The target is the arsenic resistance transcriptional regulator ArsR2.

Target sequence: MNPSLLFKCLSDETRLLSTLLIYTENELCVCELMEALDDSQPKISRHLAQLRSCGLLADRRDRQWVYYRLHPDLGSWVHEILATTAGAEKERLSQALDKLHVMQCRPQSCA

Starting antibody Fv: VH: QVQLVQSGAEVKKPGASVKVSCKASGYTYNYPLIHWVRQAPGQGLEWMGRINRYVGLTKYAPRLQDRVTMTRDTSTSTVYMELSSLRSEDTAVYYCARQEGRYIAYWGQGTTVTVSS VL: DVVMTQSPLSLPVTLGQPASISCKSSQSLNNSYGLRLLNWFQQRPGQSPRRLIYWASNRFSGVPDRFSGSGSGTDFTLKISRVEAEDVGVYYCMQDLALPYTFGQGTRLEIK

Computed backbone of the complex, before any changes:
Amino acid sequence: MNPSLLFKCLSDETRLLSTLLIYTENELCVCELMEALDDSQPKISRHLAQLRSCGLLADRRDRQWVYYRLHPDLGSWVHEILATTAGAEKERLSQALDKLHVMQCRPQSCA
Amino acid sequence: QVQLVQSGAEVKKPGASVKVSCKASGYTYNYPLIHWVRQAPGQGLEWMGRINRYVGLTKYAPRLQDRVTMTRDTSTSTVYMELSSLRSEDTAVYYCARQEGRYIAYWGQGTTVTVSS
Amino acid sequence: DVVMTQSPLSLPVTLGQPASISCKSSQSLNNSYGLRLLNWFQQRPGQSPRRLIYWASNRFSGVPDRFSGSGSGTDFTLKISRVEAEDVGVYYCMQDLALPYTFGQGTRLEIK
């Protein structure tokens, strides 16, 4: 991961917000991102694939479920950029997280 | 191996505040969420809240939200839990616990806080 | 808040015999995806709690297979097929469906 690649990977609104939400919540699945961002499964899944391809996200499996998290090999400078960016976007992230937290039966995982 | 090391025991008077620290040894960016759980003597466990130690976003148990504050110091990899307006019923062991994946996983050693007049 | 009720609160068991602990919730712990958001923890004497089971029946890595969980909706059970000396301690159920997370009162398992 180099800075040019990171910023290219984050240059889309959906990829940026998805990455910041995952950073804030530790890990998320597709259905949680769909709810938080009010967006379709095909669009979210496509952007998550791009985030994996650029090396920013990794997935883990727990039984049949897939969770997306920040890639474990990311350097500290990436985490510092994401933390600063999440701080700058705190209000918008809080609104997206509120959509998750008002879900009465928030999924612990999804397909 | 990750280890959570908490500050030492505290004795406080009613009306005071206490600030308990929890330091993560070993660097891990994959574990931003720290929970606080307390256990009164001979009693069960009570979830107090959680903090994202990189961003500082918090969620508190509604019963405690007016008295609890969680903060972090990113330079020392330490989180803090401060409980104000202490009462005798706040006497408890206070645990920090690291979330792994989506679940509370690894617990610190606990910090005994005694509130007595 | 979701109320979690354990029974029994004290469970003396003969070494090598099975043990069974009940946990009941004031509302269903099934989420809209069919997952059962019930966890079990063990606290050995003088130690911090340790995770045992998530999603009612899934053991965490390093948990012996003599521990098993079952149930759904509002009724859940932790079973130990053959109790060993190291199993002495207090067992807690916890729901993570809704904030605040809430625990049962605990069940003290002792060797009689």
């Amino acid at each position: 991961m180099n800075p040019s690649l990171l910023f290219k990977c984050l240059s889309d609104e959906t990829r940026l917000l998805s990455t910041l939400l995952i950073y804030t919540e530790n890990e998320l699945c597709v259905c949680e991102l769909m709810e938080a961002l009010d967006d379709s499964q095909p669009k979210i899944s496509r952007h998550l694939a791009q985030l994996r391809s650029c090396g920013l996200l990794a997935d883990r499996r727990d039984r049949q479920w897939v969770y997306y998290r920040l890639h474990p090999d990311l350097g500290s400078w990436v985490h510092e950029i994401l933390a600063t960016t999440a701080g700058a976007e705190k209000e918008r992230l809080s609104q997206a997280l509120d959509k998750l937290h008002v879900m009465q039966c928030r999924p612990q995982s999804c397909a | 191996q990750v280890q959570l090391v908490q500050s030492g025991a505290e004795v406080k008077k009613p009306g005071a505040s206490v600030k308990v620290s929890c330091k993560a040894s070993g660097y891990t960016y994959n574990y931003p969420l720290i929970h606080w759980v307390r256990q009164a003597p001979g009693q069960g466990l009570e979830w107090m809240g959680r903090i994202n130690r990189y961003v500082g976003l918090t969620k508190y148990a509604p019963r405690l939200q007016d008295r609890v504050t969680m903060t972090r110091d990113t330079s020392t990899s330490t989180v803090y839990m401060e409980l104000s307006s202490l009462r005798s019923e706040d006497t408890a062991v206070y645990y920090c616990a690291r979330q792994e994946g989506r679940y509370i996983a690894y617990w610190g050693q606990g910090t005994t806080v005694t509130v007595s007049s | 808040d979701v109320v979690m009720t354990q029974s029994p609160l004290s469970l003396p068991v003969t070494l090598g015999q099975p043990a069974s602990i009940s946990c009941k919730s004031s509302q269903s712990l099934n989420n809209s995806y069919g997952l059962r958001l019930l966890n079990w923890f063990q606290q050995r004497p003088g130690q911090s709690p340790r995770r045992l089971i998530y999603w009612a029946s899934n053991r965490f890595s390093g948990v012996p297979d003599r521990f098993s969980g079952s149930g759904s909706g509002t009724d859940f059970t932790l079973k130990i097929s053959r109790v060993e000396a190291e199993d002495v301690g207090v067992y807690y159920c916890m729901q993570d469906l809704a904030l605040p997370y809430t625990f049962g009162q605990g069940t003290r398992l002792e060797i009689k």

Every structure and every verdict on binding here comes from computation rather than experiment.

The first mutant combines H:Y103Q in CDR-H3 with L:N30I in CDR-L1. (H: and L: mark the antibody's heavy and light chains, each numbered sequentially; target residues have no prefix.) The starting design has no reliable pose, so neither original residue has contacts we can assign. The calculation disfavors the pair. The mutant cannot be placed reliably either, which leaves no structural explanation.

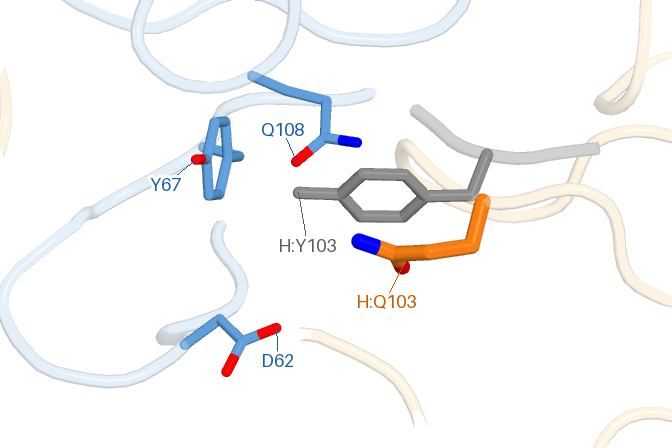
H:Y103Q, with the old side chain in gray, the new one in orange, and target residues D62, Y67 and Q108 in blue. Only one of the repeated predictions is pictured each time, with dashes for its possible hydrogen bonds; some don't hold up in repeat predictions, and the text doesn't count them.

Again from the starting design, H:Y29F removes a hydroxyl in CDR-H1 and H:R102Y trades a positive charge for an aromatic ring in CDR-H3. What the old residues touch is unknown. This mutant is also disfavored, and its pose is too uncertain to say why.

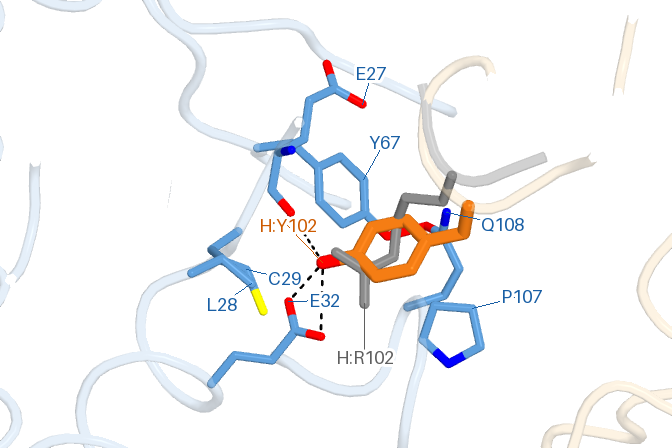
H:R102Y, shown with target residues including E27, E32 and Y67.

Next, three leucines with no assignable contacts change together: H:L57W in CDR-H2, L:L35Q in CDR-L1 and L:L99F in CDR-L3. The calculation favors this mutant, and it becomes the best design so far.

A well-defined pose now appears. H:W57 lies against T24, K90, L93 and L97, while L:Q35 meets W65 and L:F99 meets H101. Tryptophan's broad ring plausibly suits a patch made of leucines and the hydrocarbon stem of a lysine, but the credit belongs to the three mutations as a group.

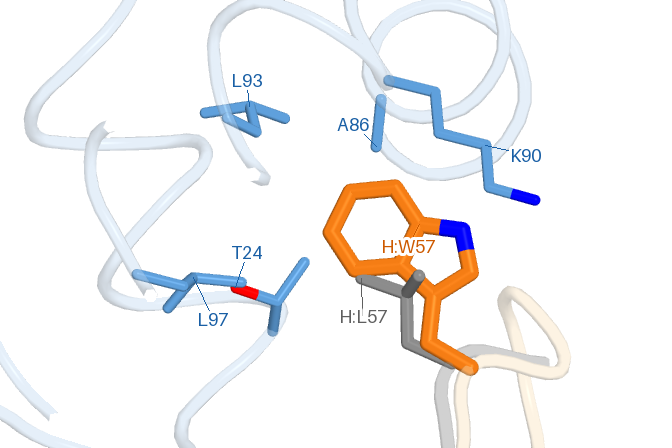
H:L57W among target residues T24, A86, K90, L93 and L97.

On that background come H:Y54N, at a CDR-H2 tyrosine resting against Y23, and H:A105T, at a CDR-H3 alanine with no consistent target contact. The pair is strongly favored, and both mutations are carried forward.

H:N54 still touches Y23, and H:T105 remains off the interface. The new interaction is in CDR-H1, where H:N30 forms a hydrogen bond to the backbone of P72. A smaller residue at H:54 may let the neighboring loop settle onto the target, though an indirect effect of the threonine is also possible.

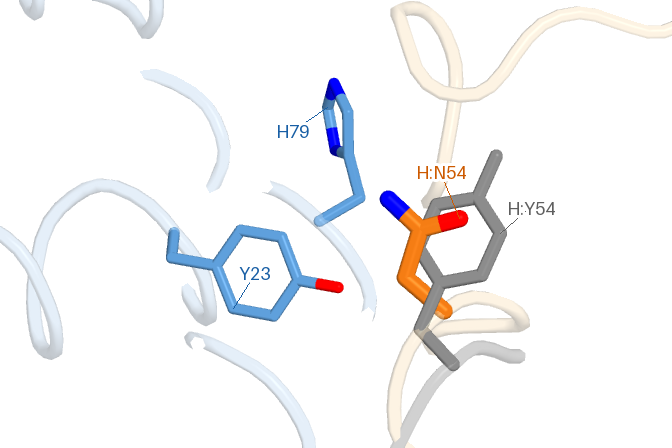
H:Y54N beside target residues Y23 and H79.

H:Y103F and L:N31E alter two residues at the fringe of the interface: the tyrosine grazes R60 and D62, and the asparagine brushes P107. The calculation disfavors the combination.

H:F103 has no lasting contact. L:E31 reaches C105, R106 and P107 and hydrogen bonds to the backbone of Q108. Meanwhile, L:Y33 leaves W65 for P107, L:Q35 loses a hydrogen bond to Y67, and H:R102 ends up near the similarly charged R106. Engaging the target's tail seems to cost more useful interactions around W65 and Y67.

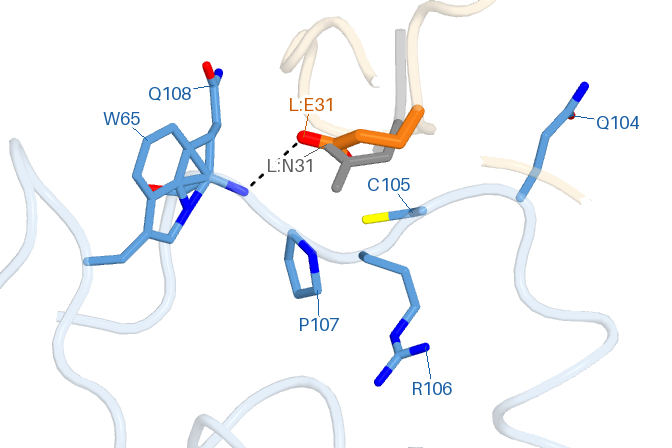
L:N31E with target residue W65 and the stretch from Q104 to Q108.

In CDR-H2, H:N54Y restores the original tyrosine and H:W57I replaces the tryptophan. Beforehand, H:N54 touches Y23, and H:W57 covers T24, A86, K90 and L93. This mutant is disfavored by a wide margin.

H:Y54 keeps Y23, but H:I57 reaches only K90 and L97. H:N30 lets go of P72 and H:V55 loses A83, which new contacts at E25 and H101 apparently cannot offset. The result fits both a need for a broad side chain at H:57 and a link between H:N54 and the P72 bond, without separating them.

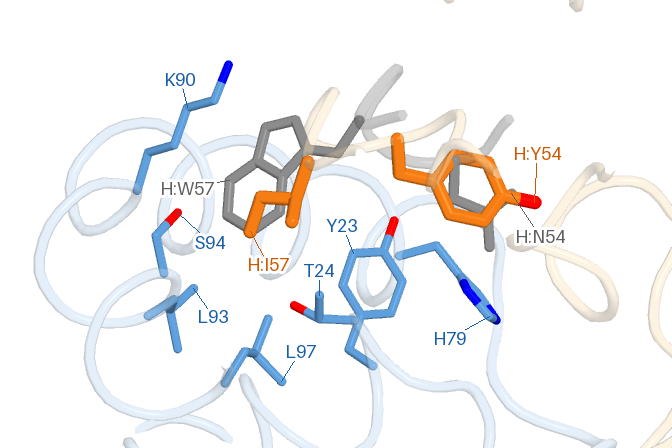
H:W57I and H:N54Y, with target residues including Y23, T24, K90, L93 and L97.

The next mutant pairs H:N54V, at the Y23 contact, with L:L97S, at a CDR-L3 leucine that leans on Q104. The calculation strongly disfavors it.

H:V54 touches Y23 and A83, while L:S97 has no stable partner. The pose shifts, H:N30 again loses P72, and the salt bridge between H:R50 and E25 breaks. Valine is close to asparagine in size, so smallness alone may not be enough at H:54, although the missing leucine could also be responsible.

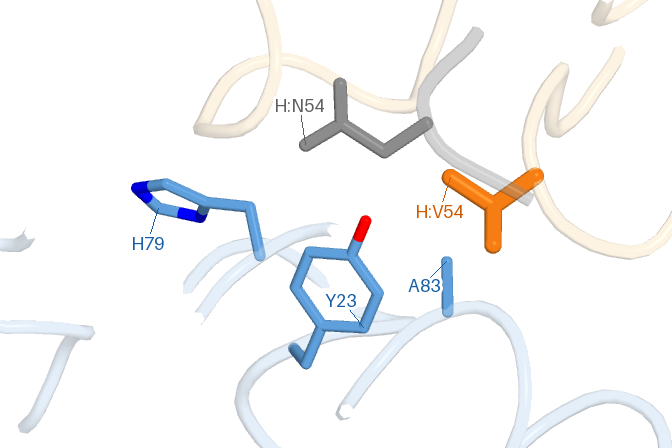
H:N54V near target residues Y23, H79 and A83.

H:V55I, on its own, lengthens a CDR-H2 valine that sits against Y23 and A83. It is favored by the calculation and joins the best design so far. The isoleucine keeps both contacts and adds T24. Its extra carbon probably fills a little spare room while preserving valine's branched, hydrophobic character.

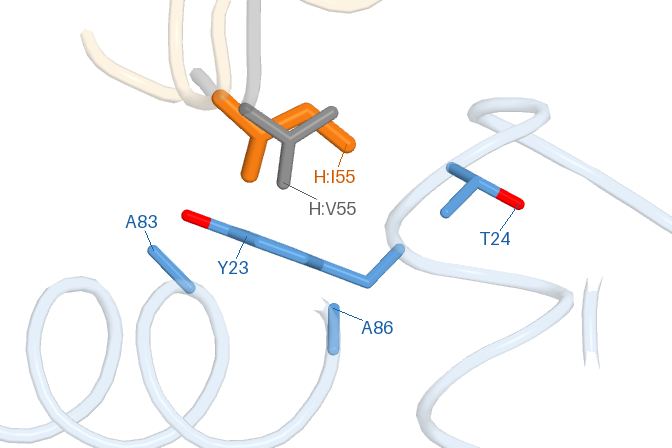
H:V55I with target residues Y23, T24, A83 and A86.

L:N31D puts a negative charge on a CDR-L1 residue that now only skims Q104. The calculation disfavors the change. The aspartate makes just a glancing contact with W65, so the contacts explain little. Both mutants with an acid at L:31 have lost ground, suggesting that a neutral side chain suits it better.

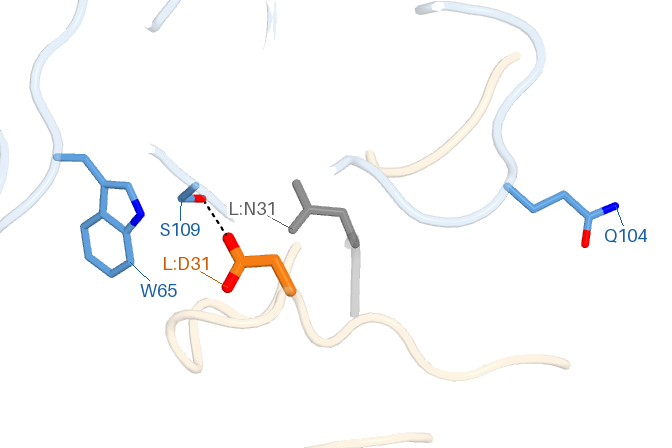
L:N31D with target residues W65, Q104 and S109.

In the same loop, L:Q27M replaces a glutamine that has no regular contact with the target. The calculation is essentially indifferent, and the glutamine stays. Methionine finds no partner either, which is probably why the swap matters so little.

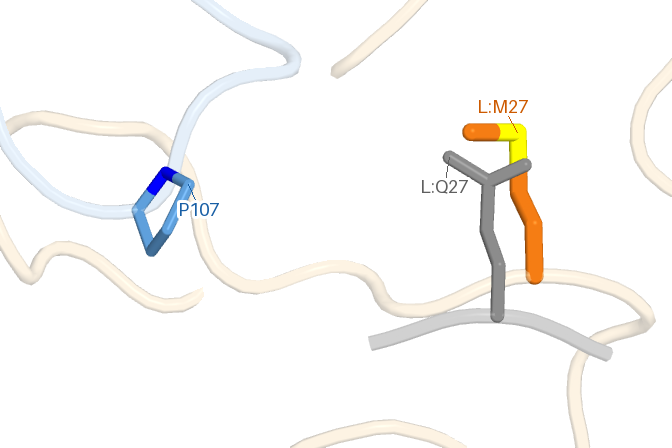
L:Q27M, shown with target residue P107.

H:P32S, H:G101N and L:Q35I then change three loops at once. H:P32 rests on N26, the backbone of H:G101 hydrogen bonds to that same residue, and L:Q35 lies against W65 while hydrogen bonding to Y67. The trio is heavily disfavored.

H:N101 keeps the backbone bond and gains a hydrogen bond to R60. However, H:S32 hardly reaches N26, and L:I35 only grazes W65, with no polar group to offer Y67. H:N30 also abandons P72 for N26 and the L70 backbone. The new hydrogen bonds seem a poor trade for the established fit.

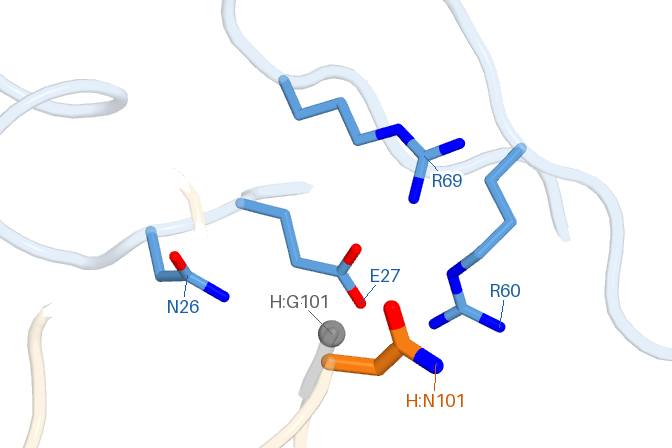
H:G101N among target residues N26, E27, R60 and R69.

H:N30S shortens the asparagine that touches P72 and bonds to its backbone, while L:L97I reshapes the leucine on Q104. The calculation disfavors this pair. L:I97 holds on to Q104, but H:S30 loses the hydrogen bond and merely brushes N26 and P72. Serine's shorter reach is the likelier cause, though it is not tested alone.

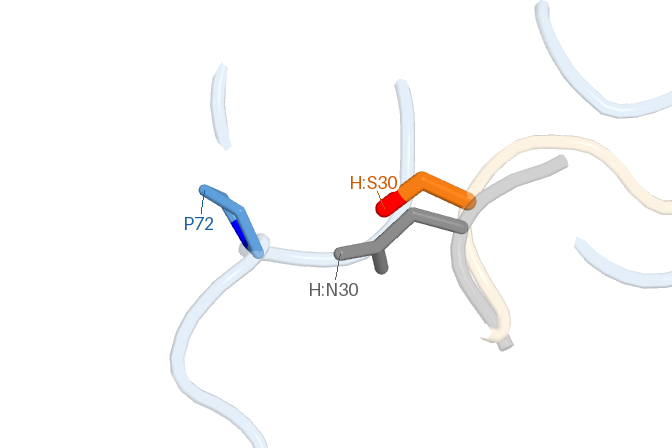
H:N30S next to target residue P72.

H:L33Y enlarges a CDR-H1 leucine that contacts N26, and L:Q27I revisits the glutamine outside the interface. The result is strongly disfavored. H:Y33 presses against E25 and hydrogen bonds to it, but the antibody now adopts a different pose. Since L:27 tolerates methionine, suspicion falls on the tyrosine, which may be too bulky for the original arrangement.

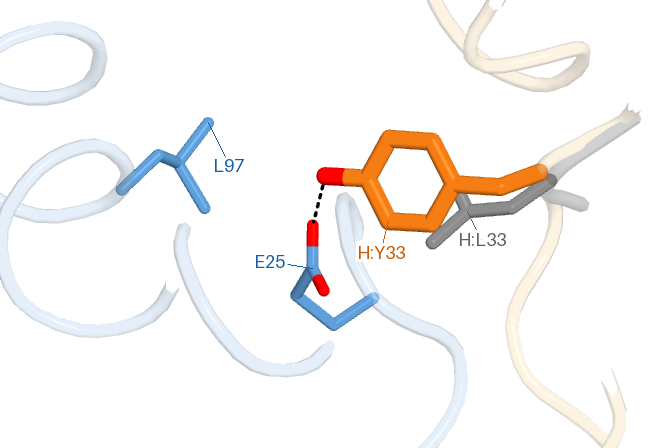
H:L33Y with target residues E25 and L97, the old binder overlaid on the new pose.

Another mutant combines H:P32L, H:G101K and L:L97I. The proline and glycine both engage N26, and the light-chain leucine touches Q104. The calculation disfavors it by a large margin.

H:L32 contacts Y23 instead of N26, L:I97 loses steady contact, and H:N30 comes away from P72. H:K101 retains the backbone bond but puts a positive charge beside R60. Repulsion may contribute, as may the loss of proline's rigidity: both mutants that replace H:P32 and H:G101 dislodge H:N30.

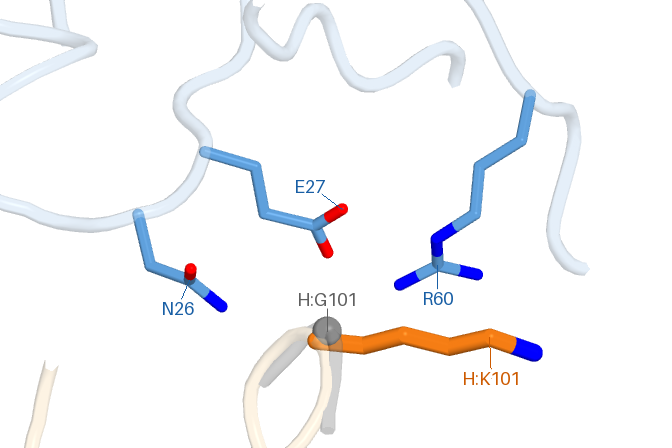
H:G101K with target residues N26, E27 and R60.

H:N30L and H:W57L put leucine in place of the asparagine bonded to P72 and the tryptophan spanning T24, A86, K90 and L93. This mutant is strongly disfavored.

H:L30 still touches P72, but its side chain cannot hydrogen bond. H:L57 keeps only K90, and H:N52 loses its bond to the Y23 backbone. Leucine appears to lack the polarity needed at one site and the breadth needed at the other, with each site's share unknown.

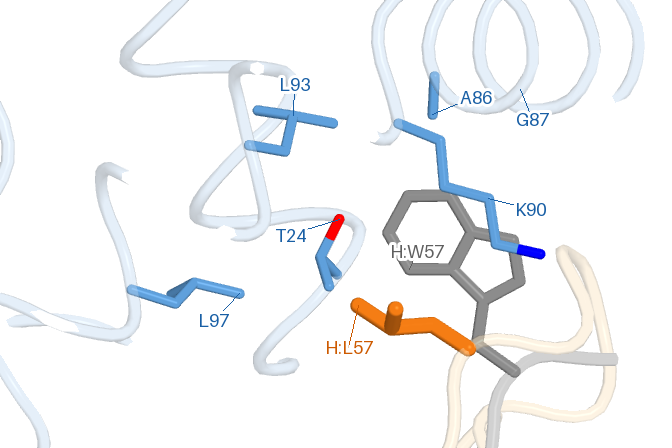
H:W57L among target residues including T24, A86, K90 and L93.

The best design overall carries H:Y54N, H:V55I, H:L57W, H:A105T, L:L35Q and L:L99F. The calculation strongly favors it over the start and predicts its interface with confidence.

Final sequence: VH: QVQLVQSGAEVKKPGASVKVSCKASGYTYNYPLIHWVRQAPGQGLEWMGRINRNIGWTKYAPRLQDRVTMTRDTSTSTVYMELSSLRSEDTAVYYCARQEGRYITYWGQGTTVTVSS VL: DVVMTQSPLSLPVTLGQPASISCKSSQSLNNSYGQRLLNWFQQRPGQSPRRLIYWASNRFSGVPDRFSGSGSGTDFTLKISRVEAEDVGVYYCMQDLAFPYTFGQGTRLEIK

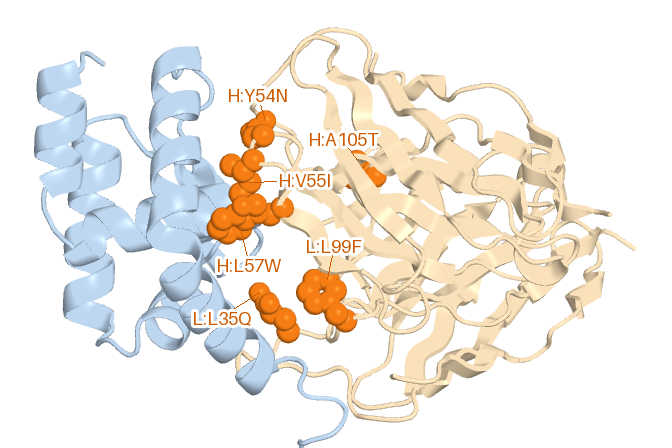
The final complex, with the target in pale blue, the antibody in pale orange, and side chains that differ from the start as orange spheres.

Against ArsR2, the predictions favor hydrophobic coverage of the helical patch formed by Y23, T24, A83, A86, K90 and L93. That means a broad tryptophan at H:57 and isoleucine at H:55, the latter being the only gain shown by a single mutation. Beside them, they favor asparagine at H:54 and at H:30, where the amide reaches the P72 backbone. H:N52 bonds to the backbone of Y23 and T24, positive H:R50 pairs with E25, and the nonpolar H:P32 and H:L33 join the backbone of H:G101 around N26.

Across the rest of the site, the preferred model mixes aromatic packing with polar contacts. L:Y33, L:W55 and L:Q35 gather around W65, with the glutamine also bonding to Y67. H:R102 forms a salt bridge with E32, H:Y103 and L:Y54 hydrogen bond to D62, and L:N58 bonds to R63. Hydrophobic L:L97 and L:F99 cover Q104 and H101.

Though most of the evidence comes from combined mutations, the predictions argue against shrinking H:57, enlarging H:33 or H:101, replacing H:P32, or placing an acid at L:31. They also favor protecting the hydrogen bond from H:N30 to P72: every mutant that gives it up is disfavored, whatever contacts it gains elsewhere.